Side-chain replacements in a nanobody against a bacterial SCP2 domain-containing protein

Target, the SCP2 domain-containing protein: MADTNTYFSTNLPQRFASDASFQSAVQNVYQFEIEGAGTWHIVPGEGVQEGAHSDPECVVSADKETFDAILDDSSLVMMKFMEGKIAASNMGLAMGLTNFLD

Starting nanobody, numbered sequentially along the chain: QVQLAESGGGLVQAGGSLRLSCAASGRTSSLLLMGWFRQAPGKERDFVAGITVSSGSTYYADSVKGRFTITRDNYKNTLYLQMDSLKPEDTAVYYCKGLRPPEDTGPQVAVWGQGTLVTVSS

Predicted structure:
């Protein structure tokens, strides 16, 4: 069972450290504002950091329940957007979220 | 601005079929995702099926998989829902929904049609 806090504190940083193709795929500053869990941001070449970034290119918003669900099954991302349970400030960049979640 | 108009609802017997249409007008090239929702009396509005406009990838609620098919005609800017093997529990008002980018900064914007009633009699 997936957990948003563990994902950002452990899994995602480990993936940045060990997966060069994933590092290359991340080309924009993403910020994740997850109600009930926290705020994190991702900077290309630097990885995952806690807190808000001063100039994020894509801000993704969801509650913890929704984000945990899409971590368990990334195919749910489109349905969660359609239901209004996840939102993004840049939908073009947000369409690449499944790359982060797999 | 984008406007959505549903049509094709009606009364049908269980086991029957209906095809719903959702005509999109206005700045339709801005639509990113489209889909169908339904609301039975006294219930919340539930997701039925969705399609990504650019890729054509489709998603279905478990309750309709294998019975309903979502398609989109890019040329006519029309979304379709083919509903086969209809059951009384499919009775609901069906809504077309689209997501578009905001006019300014902010999250994506939902656009809804006014709905079309489907009644499935036993």
């Amino acid at each position: 069972m997936a957990d948003t806090n563990t994902y950002f504190s452990t899994n995602l940083p480990q993936r940045f450290a060990s997966d060069a193709s994933f590092q290359s795929a991340v080309q924009n500053v993403y910020q994740f504002e997850i109600e009930g869990a926290g705020t994190w941001h991702i900077v290309p070449g630097e990885g995952v950091q806690e807190g808000a970034h001063s100039d994020p290119e894509c801000v993704v918003s969801a509650d913890k329940e929704t984000f945990d669900a899409i971590l368990d099954d990334s195919s749910l991302v489109m349905m969660k957007f359609m239901e209004g349970k996840i939102a993004a400030s840049n939908m073009g960049l947000a369409m690449g979220l499944t790359n982060f979640l797999d | 601005q984008v406007q959505l108009a549903e049509s094709g609802g009606g009364l049908v017997q269980a086991g029957g079929s209906l095809r719903l249409s959702c005509a999109a007008s206005g700045r339709t090239s801005s639509l990113l995702l489209m889909g169908w929702f339904r609301q039975a009396p006294g219930k919340e509005r539930d997701f039925v099926a969705g399609i990504t406009v650019s890729s054509g990838s489709t998603y279905y609620a478990d309750s309709v998989k294998g019975r309903f098919t979502i398609t989109r005609d890019n040329y006519k800017n029309t979304l379709y829902l083919q509903m086969d093997s209809l059951k009384p529990e499919d009775t609901a008002v069906y809504y077309c929904k689209g997501l578009r980018p905001p006019e300014d900064t902010g999250p994506q914007v939902a656009v809804w049609g006014q709905g079309t009633l489907v009644t499935v009699s036993s």

All structures and changes in binding described here were predicted by computation, and none was measured.

1. The first mutant changed aspartate 104 to serine in the nanobody's CDR3, where Asp104 had made no steady contact with the target. The replacement was predicted to be beneficial, and the mutant became the parent sequence, the best so far and the basis for further replacements. Ser104 had no steady contact either, so direct interactions did not explain the gain. Removing a negative charge may have helped, since the target is acidic overall.

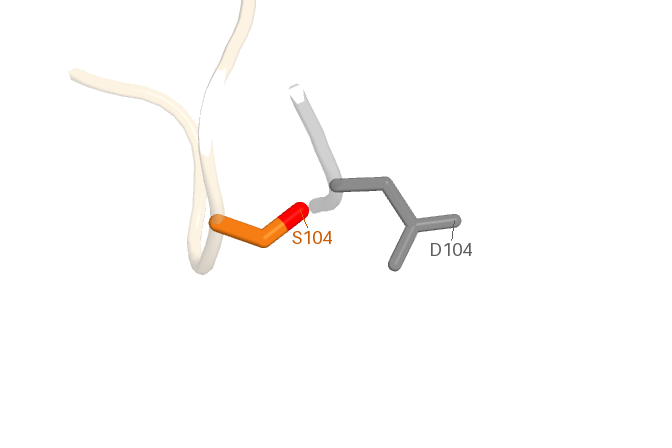
Aspartate 104 to serine, with the old side chain in gray and the new in orange; target residues, blue in the close-ups, are too distant to be drawn here. These views use one predicted model apiece and draw its polar contacts as dashes; the text goes by what most predictions agree on, which may be fewer bonds.

2. Leucine 99 to proline altered a CDR3 residue that lay against Phe81 and Met82 in a target helix. This mutant scored far below the parent sequence and was dropped. No reliable binding arrangement emerged, so its contacts could not be assessed. Proline has less reach than leucine and restricts the backbone, and it may have both removed hydrophobic contact and distorted the base of the loop.

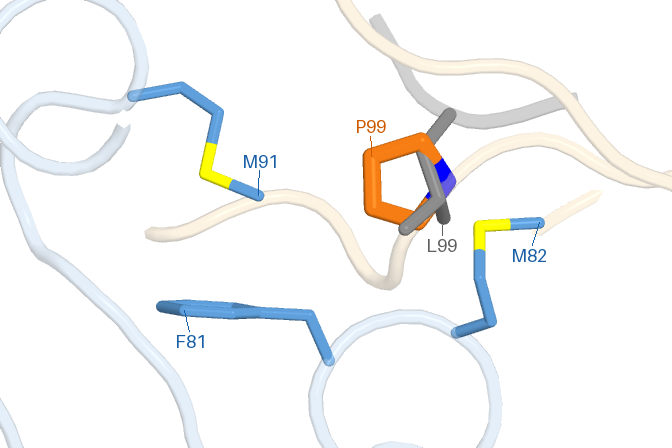
Leucine 99 to proline, shown with target Phe81, Met82 and Met91.

3. Further along CDR3, Pro107 only grazed the target loop at Ala87, Ala88 and Ser89. Changing proline 107 to isoleucine was predicted to be neutral, and the parent sequence was retained. Ile107 rested against Ala87, as did the neighboring nanobody residue Gln108. The extra contact with so small a side chain apparently added little.

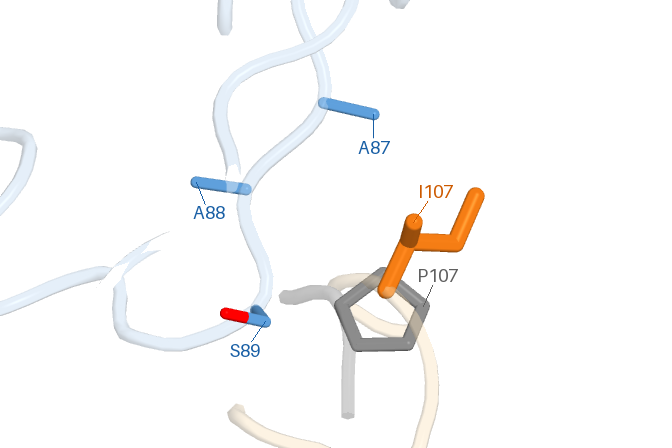
Proline 107 to isoleucine, beside target Ala87, Ala88 and Ser89.

4. In CDR1, leucine 33 to methionine replaced a side chain touching the target's Met78, Met82 and Met95. The mutant scored about level with the parent sequence and was not kept. Met33 held on to Met78 and Met82 but lost Met95. A flexible hydrophobic chain seemed an adequate substitute in this setting, though it offered no advantage.

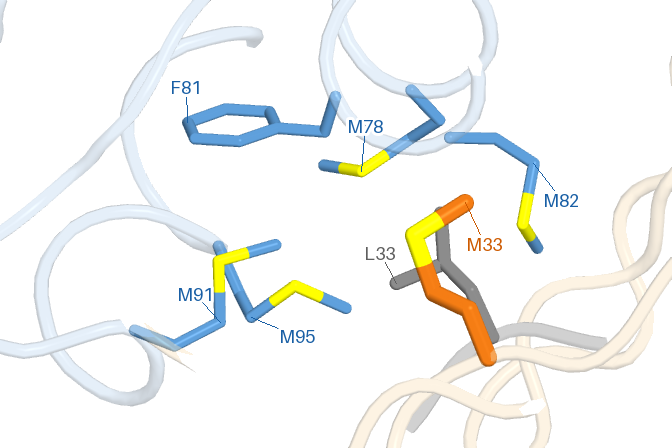
Leucine 33 to methionine, among target Met78, Phe81, Met82, Met91 and Met95.

5. Proline 107 to glutamate returned to the CDR3 residue that brushed target Ala87, Ala88 and Ser89. The prediction was deleterious, and Pro107 stayed. The mutant could not be placed on the target with confidence. Because isoleucine had been tolerated, loss of the proline ring alone was an unlikely cause. More plausibly, a negative charge was unwelcome beside this uncharged stretch of loop.

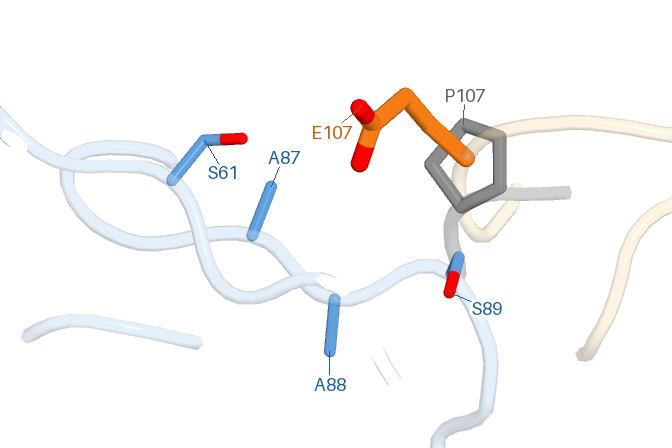
Proline 107 to glutamate, with target Ser61, Ala87, Ala88 and Ser89.

6. Methionine 34 to phenylalanine changed a CDR1 residue with only marginal contact to target Met82. It scored below the parent sequence and was discarded. The modelled complex was too uncertain to interpret. This position usually points into a nanobody's core, so a rigid ring may have disturbed the support for CDR1.

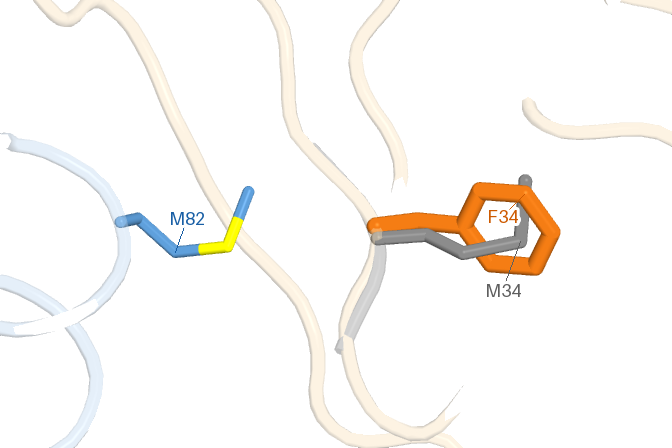
Methionine 34 to phenylalanine, near target Met82.

7. Gly106 in CDR3 lightly touched the target's Ala88, Ser89 and Asn90. Replacement of glycine 106 by asparagine was predicted to be deleterious, so glycine remained. Asn106 found no steady partner, the nanobody shifted on the target, and its Gln108 lost contact with target Met91. Glycine's small size or backbone freedom may have been needed for CDR3 to settle beside the target loop.

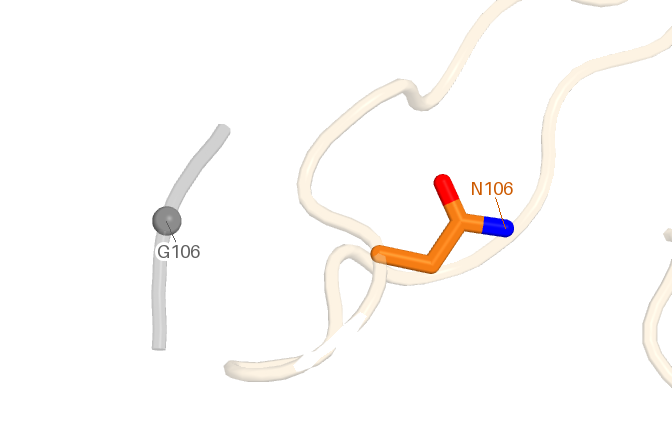
Glycine 106 to asparagine, with the old binder laid onto the new pose and no target residue near enough to be drawn.

8. Leucine 99 to threonine put a shorter, polar side chain at the CDR3 position that contacted target Phe81 and Met82. The mutant ranked below the parent sequence and was set aside. Thr99 made no steady contact, and the nanobody moved. Its Leu33 lost target Met78, while its Lys97 lost both its packing against Met82 and its hydrogen bond to that residue's backbone, although its Tyr59 now reached Met82. Together with the proline result, this suggested that leucine's hydrophobic reach helped seat the surrounding interface.

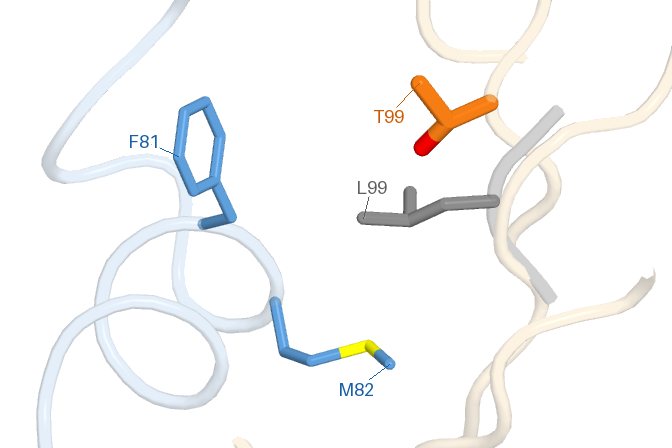
Leucine 99 to threonine, facing target Phe81 and Met82.

9. In CDR2, Tyr59 lay against the target's Ser75 and Met78. Tyrosine 59 to tryptophan was predicted to be neutral, leaving the parent sequence unchanged. Trp59 still touched Met78 and formed a hydrogen bond to the backbone of Ser75. The site evidently had room for a larger aromatic group, but the new bond brought no net gain, perhaps because it only replaced bonds to water.

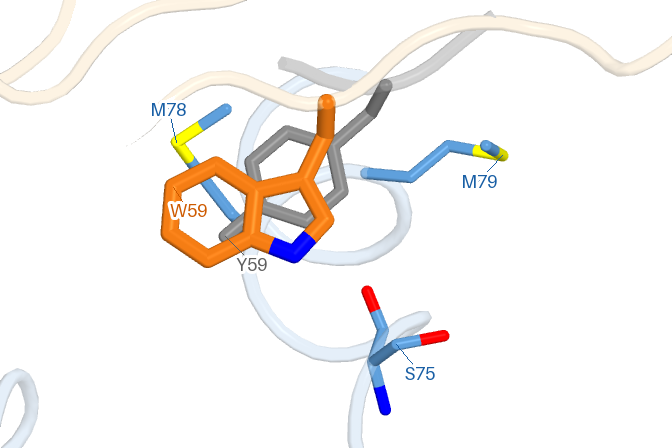
Tyrosine 59 to tryptophan, with target Ser75, Met78 and Met79.

10. Glutamine 108 to glutamate altered a CDR3 residue that hydrogen-bonded to the target backbone at Ile86 and Ala88 and leaned on Met91. This replacement was predicted to be deleterious and was not adopted. Glu108 touched Ala87 and Met91 and kept a bond to Ala88, but the bond to Ile86 disappeared. Glutamate has nearly the same shape as glutamine, yet its charged side chain cannot donate a hydrogen bond to a backbone carbonyl. That difference, and the cost of partly burying a charge, probably accounted for the result.

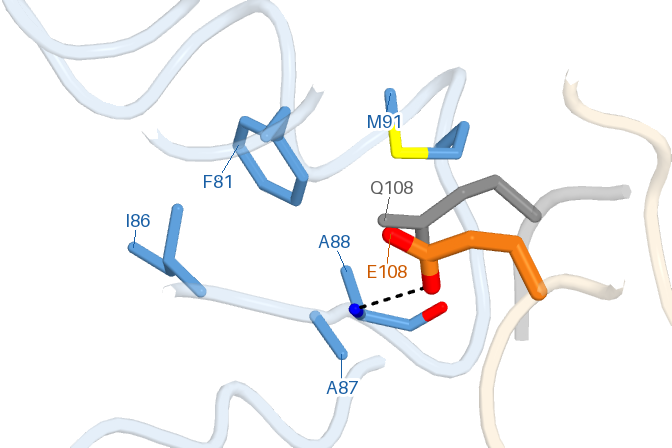
Glutamine 108 to glutamate, with target Phe81, Ile86, Ala87, Ala88 and Met91.

11. Tyrosine 59 to phenylalanine removed the hydroxyl from the CDR2 ring that contacted target Ser75 and Met78. The mutant scored far above the parent sequence and took its place, carrying Phe59 alongside Ser104. The ring left Ser75 and lay against Met78, Met79 and Met82, while the nanobody's Leu99 gained contact with target Met91. Aromatic rings pair well with methionine side chains. Without a polar group to satisfy, this ring could probably settle further onto the methionine patch than either tyrosine or tryptophan.

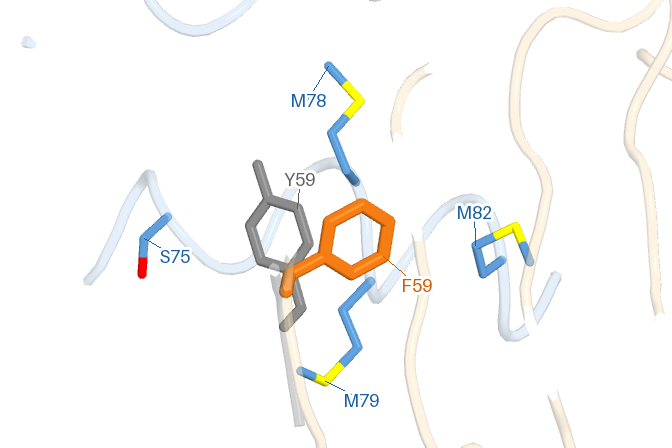
Tyrosine 59 to phenylalanine, with target Ser75, Met78, Met79 and Met82.

12. In the new parent sequence, Gln108 of CDR3 touched target Phe81 and Met91 and bonded to the backbone of Ile86 and Ala88. Changing glutamine 108 to valine gave a mutant that scored lower, and glutamine was retained. Val108 kept only the Met91 contact, with no hydrogen bonds. Elsewhere on the nanobody, Leu33 lost Met91 and Leu99 lost Phe81 and Met91, although framework Phe37 gained target Glu83. As with glutamate, the likely problem was the missing amide, which seemed to fasten CDR3 to the target loop and keep nearby hydrophobic residues in position.

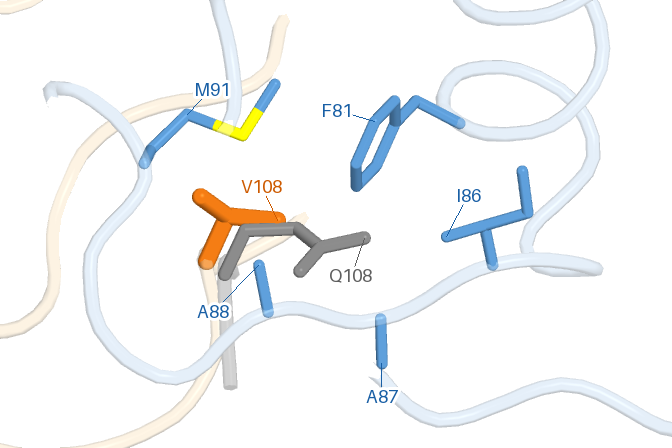
Glutamine 108 to valine, with target Phe81, Ile86, Ala87, Ala88 and Met91.

13. Proline 102 to serine changed a CDR3 residue that had no lasting contact with the target. The replacement was predicted to be beneficial and joined Phe59 and Ser104 in the parent sequence. Ser102 also stayed clear of the target, but the nanobody's Leu33 gained contact with target Phe81. Releasing the proline's backbone constraint may have let the loops adjust, though the contacts did not establish a cause.

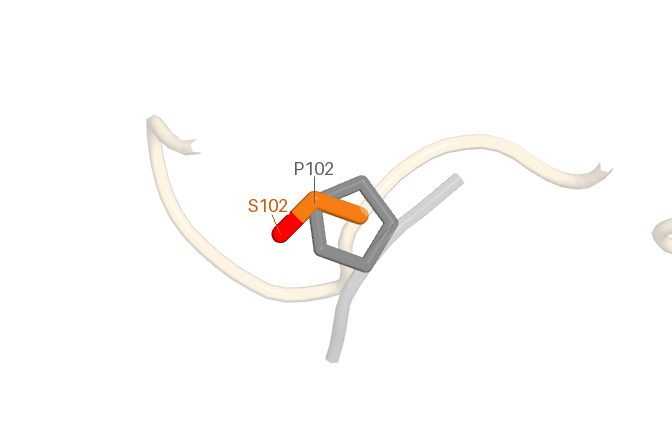
Proline 102 to serine, with no target residue close enough to be drawn.

14. Phenylalanine 59 to methionine exchanged the CDR2 ring resting on target Met78, Met79 and Met82 for a flexible chain. The outcome was predicted to be deleterious, and Phe59 was kept. Met59 lay toward Ser75, Leu76 and Met79, giving up Met78 and Met82, and the nanobody's Leu33 lost target Phe81. Hydrophobicity alone therefore seemed insufficient. Of the residues tried here, a flat, wholly nonpolar ring appeared to fit the methionines best.

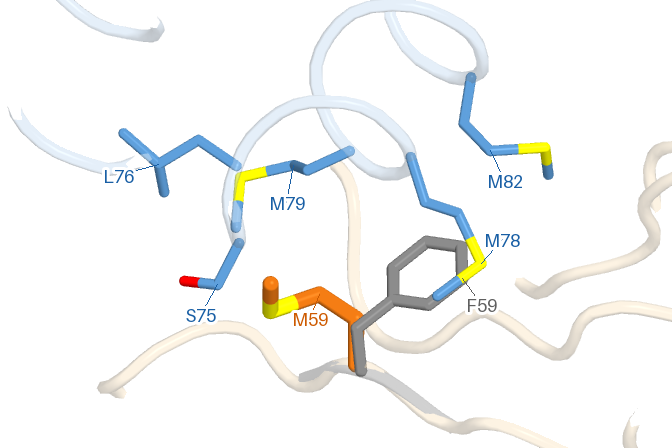
Phenylalanine 59 to methionine, with target Ser75, Leu76, Met78, Met79 and Met82.

15. Leu32 in CDR1 contacted the target's Met91 and Met95. With leucine 32 changed to tyrosine, the mutant scored about the same as the parent sequence, which stayed in place. Tyr32 kept both methionines and added Gly92. However, the nanobody's Leu33 lost Met91 and Met95, and its Leu99 lost Met91. The larger ring seemed to gain contact at its neighbors' expense.

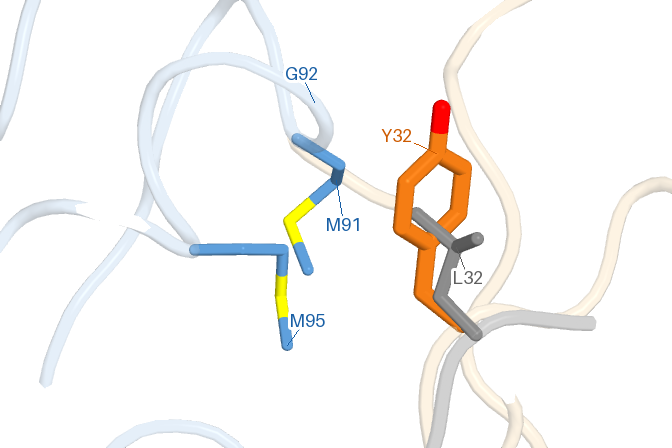
Leucine 32 to tyrosine, against target Met91, Gly92 and Met95.

16. Leucine 33 to methionine was tried again, now in a parent sequence where this CDR1 residue touched target Met78, Phe81, Met82, Met91 and Met95. This time it was predicted to be deleterious, and leucine was retained. Met33 lost Met91 while keeping the other contacts. The nanobody's Gln108 also lost Phe81, although its Thr52 gained Met78. Leucine's branched shape probably mattered more once it was more fully surrounded, which would explain why the same replacement had been neutral earlier.

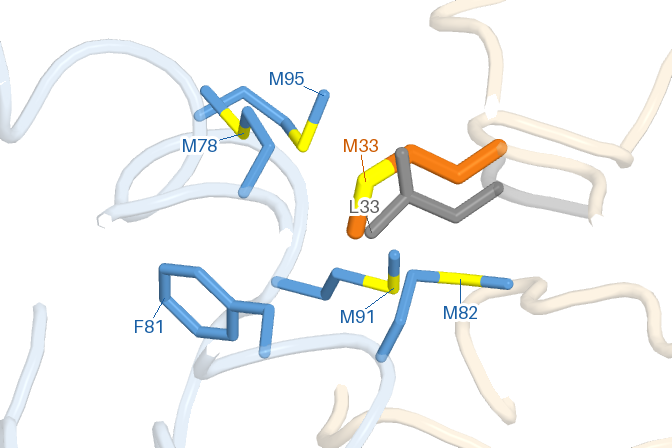
Leucine 33 to methionine in the later parent sequence, among target Met78, Phe81, Met82, Met91 and Met95.

The best design combined aspartate 104 to serine, tyrosine 59 to phenylalanine and proline 102 to serine. It scored far above the starting nanobody, and its interface was predicted with confidence.

Final sequence: QVQLAESGGGLVQAGGSLRLSCAASGRTSSLLLMGWFRQAPGKERDFVAGITVSSGSTFYADSVKGRFTITRDNYKNTLYLQMDSLKPEDTAVYYCKGLRPSESTGPQVAVWGQGTLVTVSS

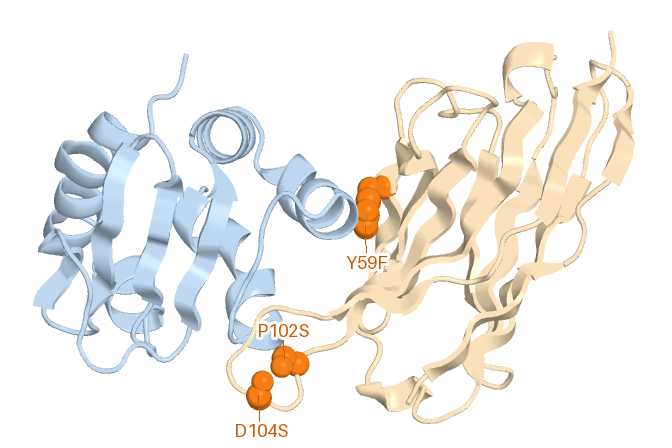
The whole final complex, with the target in pale blue, the nanobody in pale orange and the side chains that differ from the start as orange spheres.

On this target, the predictions favored close nonpolar packing over the helical surface formed by Met78, Met79, Phe81, Met82, Met91 and Met95. On the nanobody, that meant phenylalanine at 59 and leucine at 33 and 99, with either leucine or tyrosine at 32. Framework Phe37 and Phe47 also covered Met82, with Phe47 extending to Met79 and Glu83, and Lys97 hydrogen-bonded to the Met82 backbone, but these positions were never varied. At the adjoining target loop, the predictions favored glutamine at nanobody position 108, bonding to the backbone of Ile86 and Ala88, with glycine at 106 and proline or isoleucine at 107. Serine was preferred at 102 and 104, away from direct contact. They weighed against negative charge at 107 or 108, valine at 108, proline or threonine at 99, phenylalanine at 34, asparagine at 106, and methionine in place of Phe59 or a closely packed Leu33.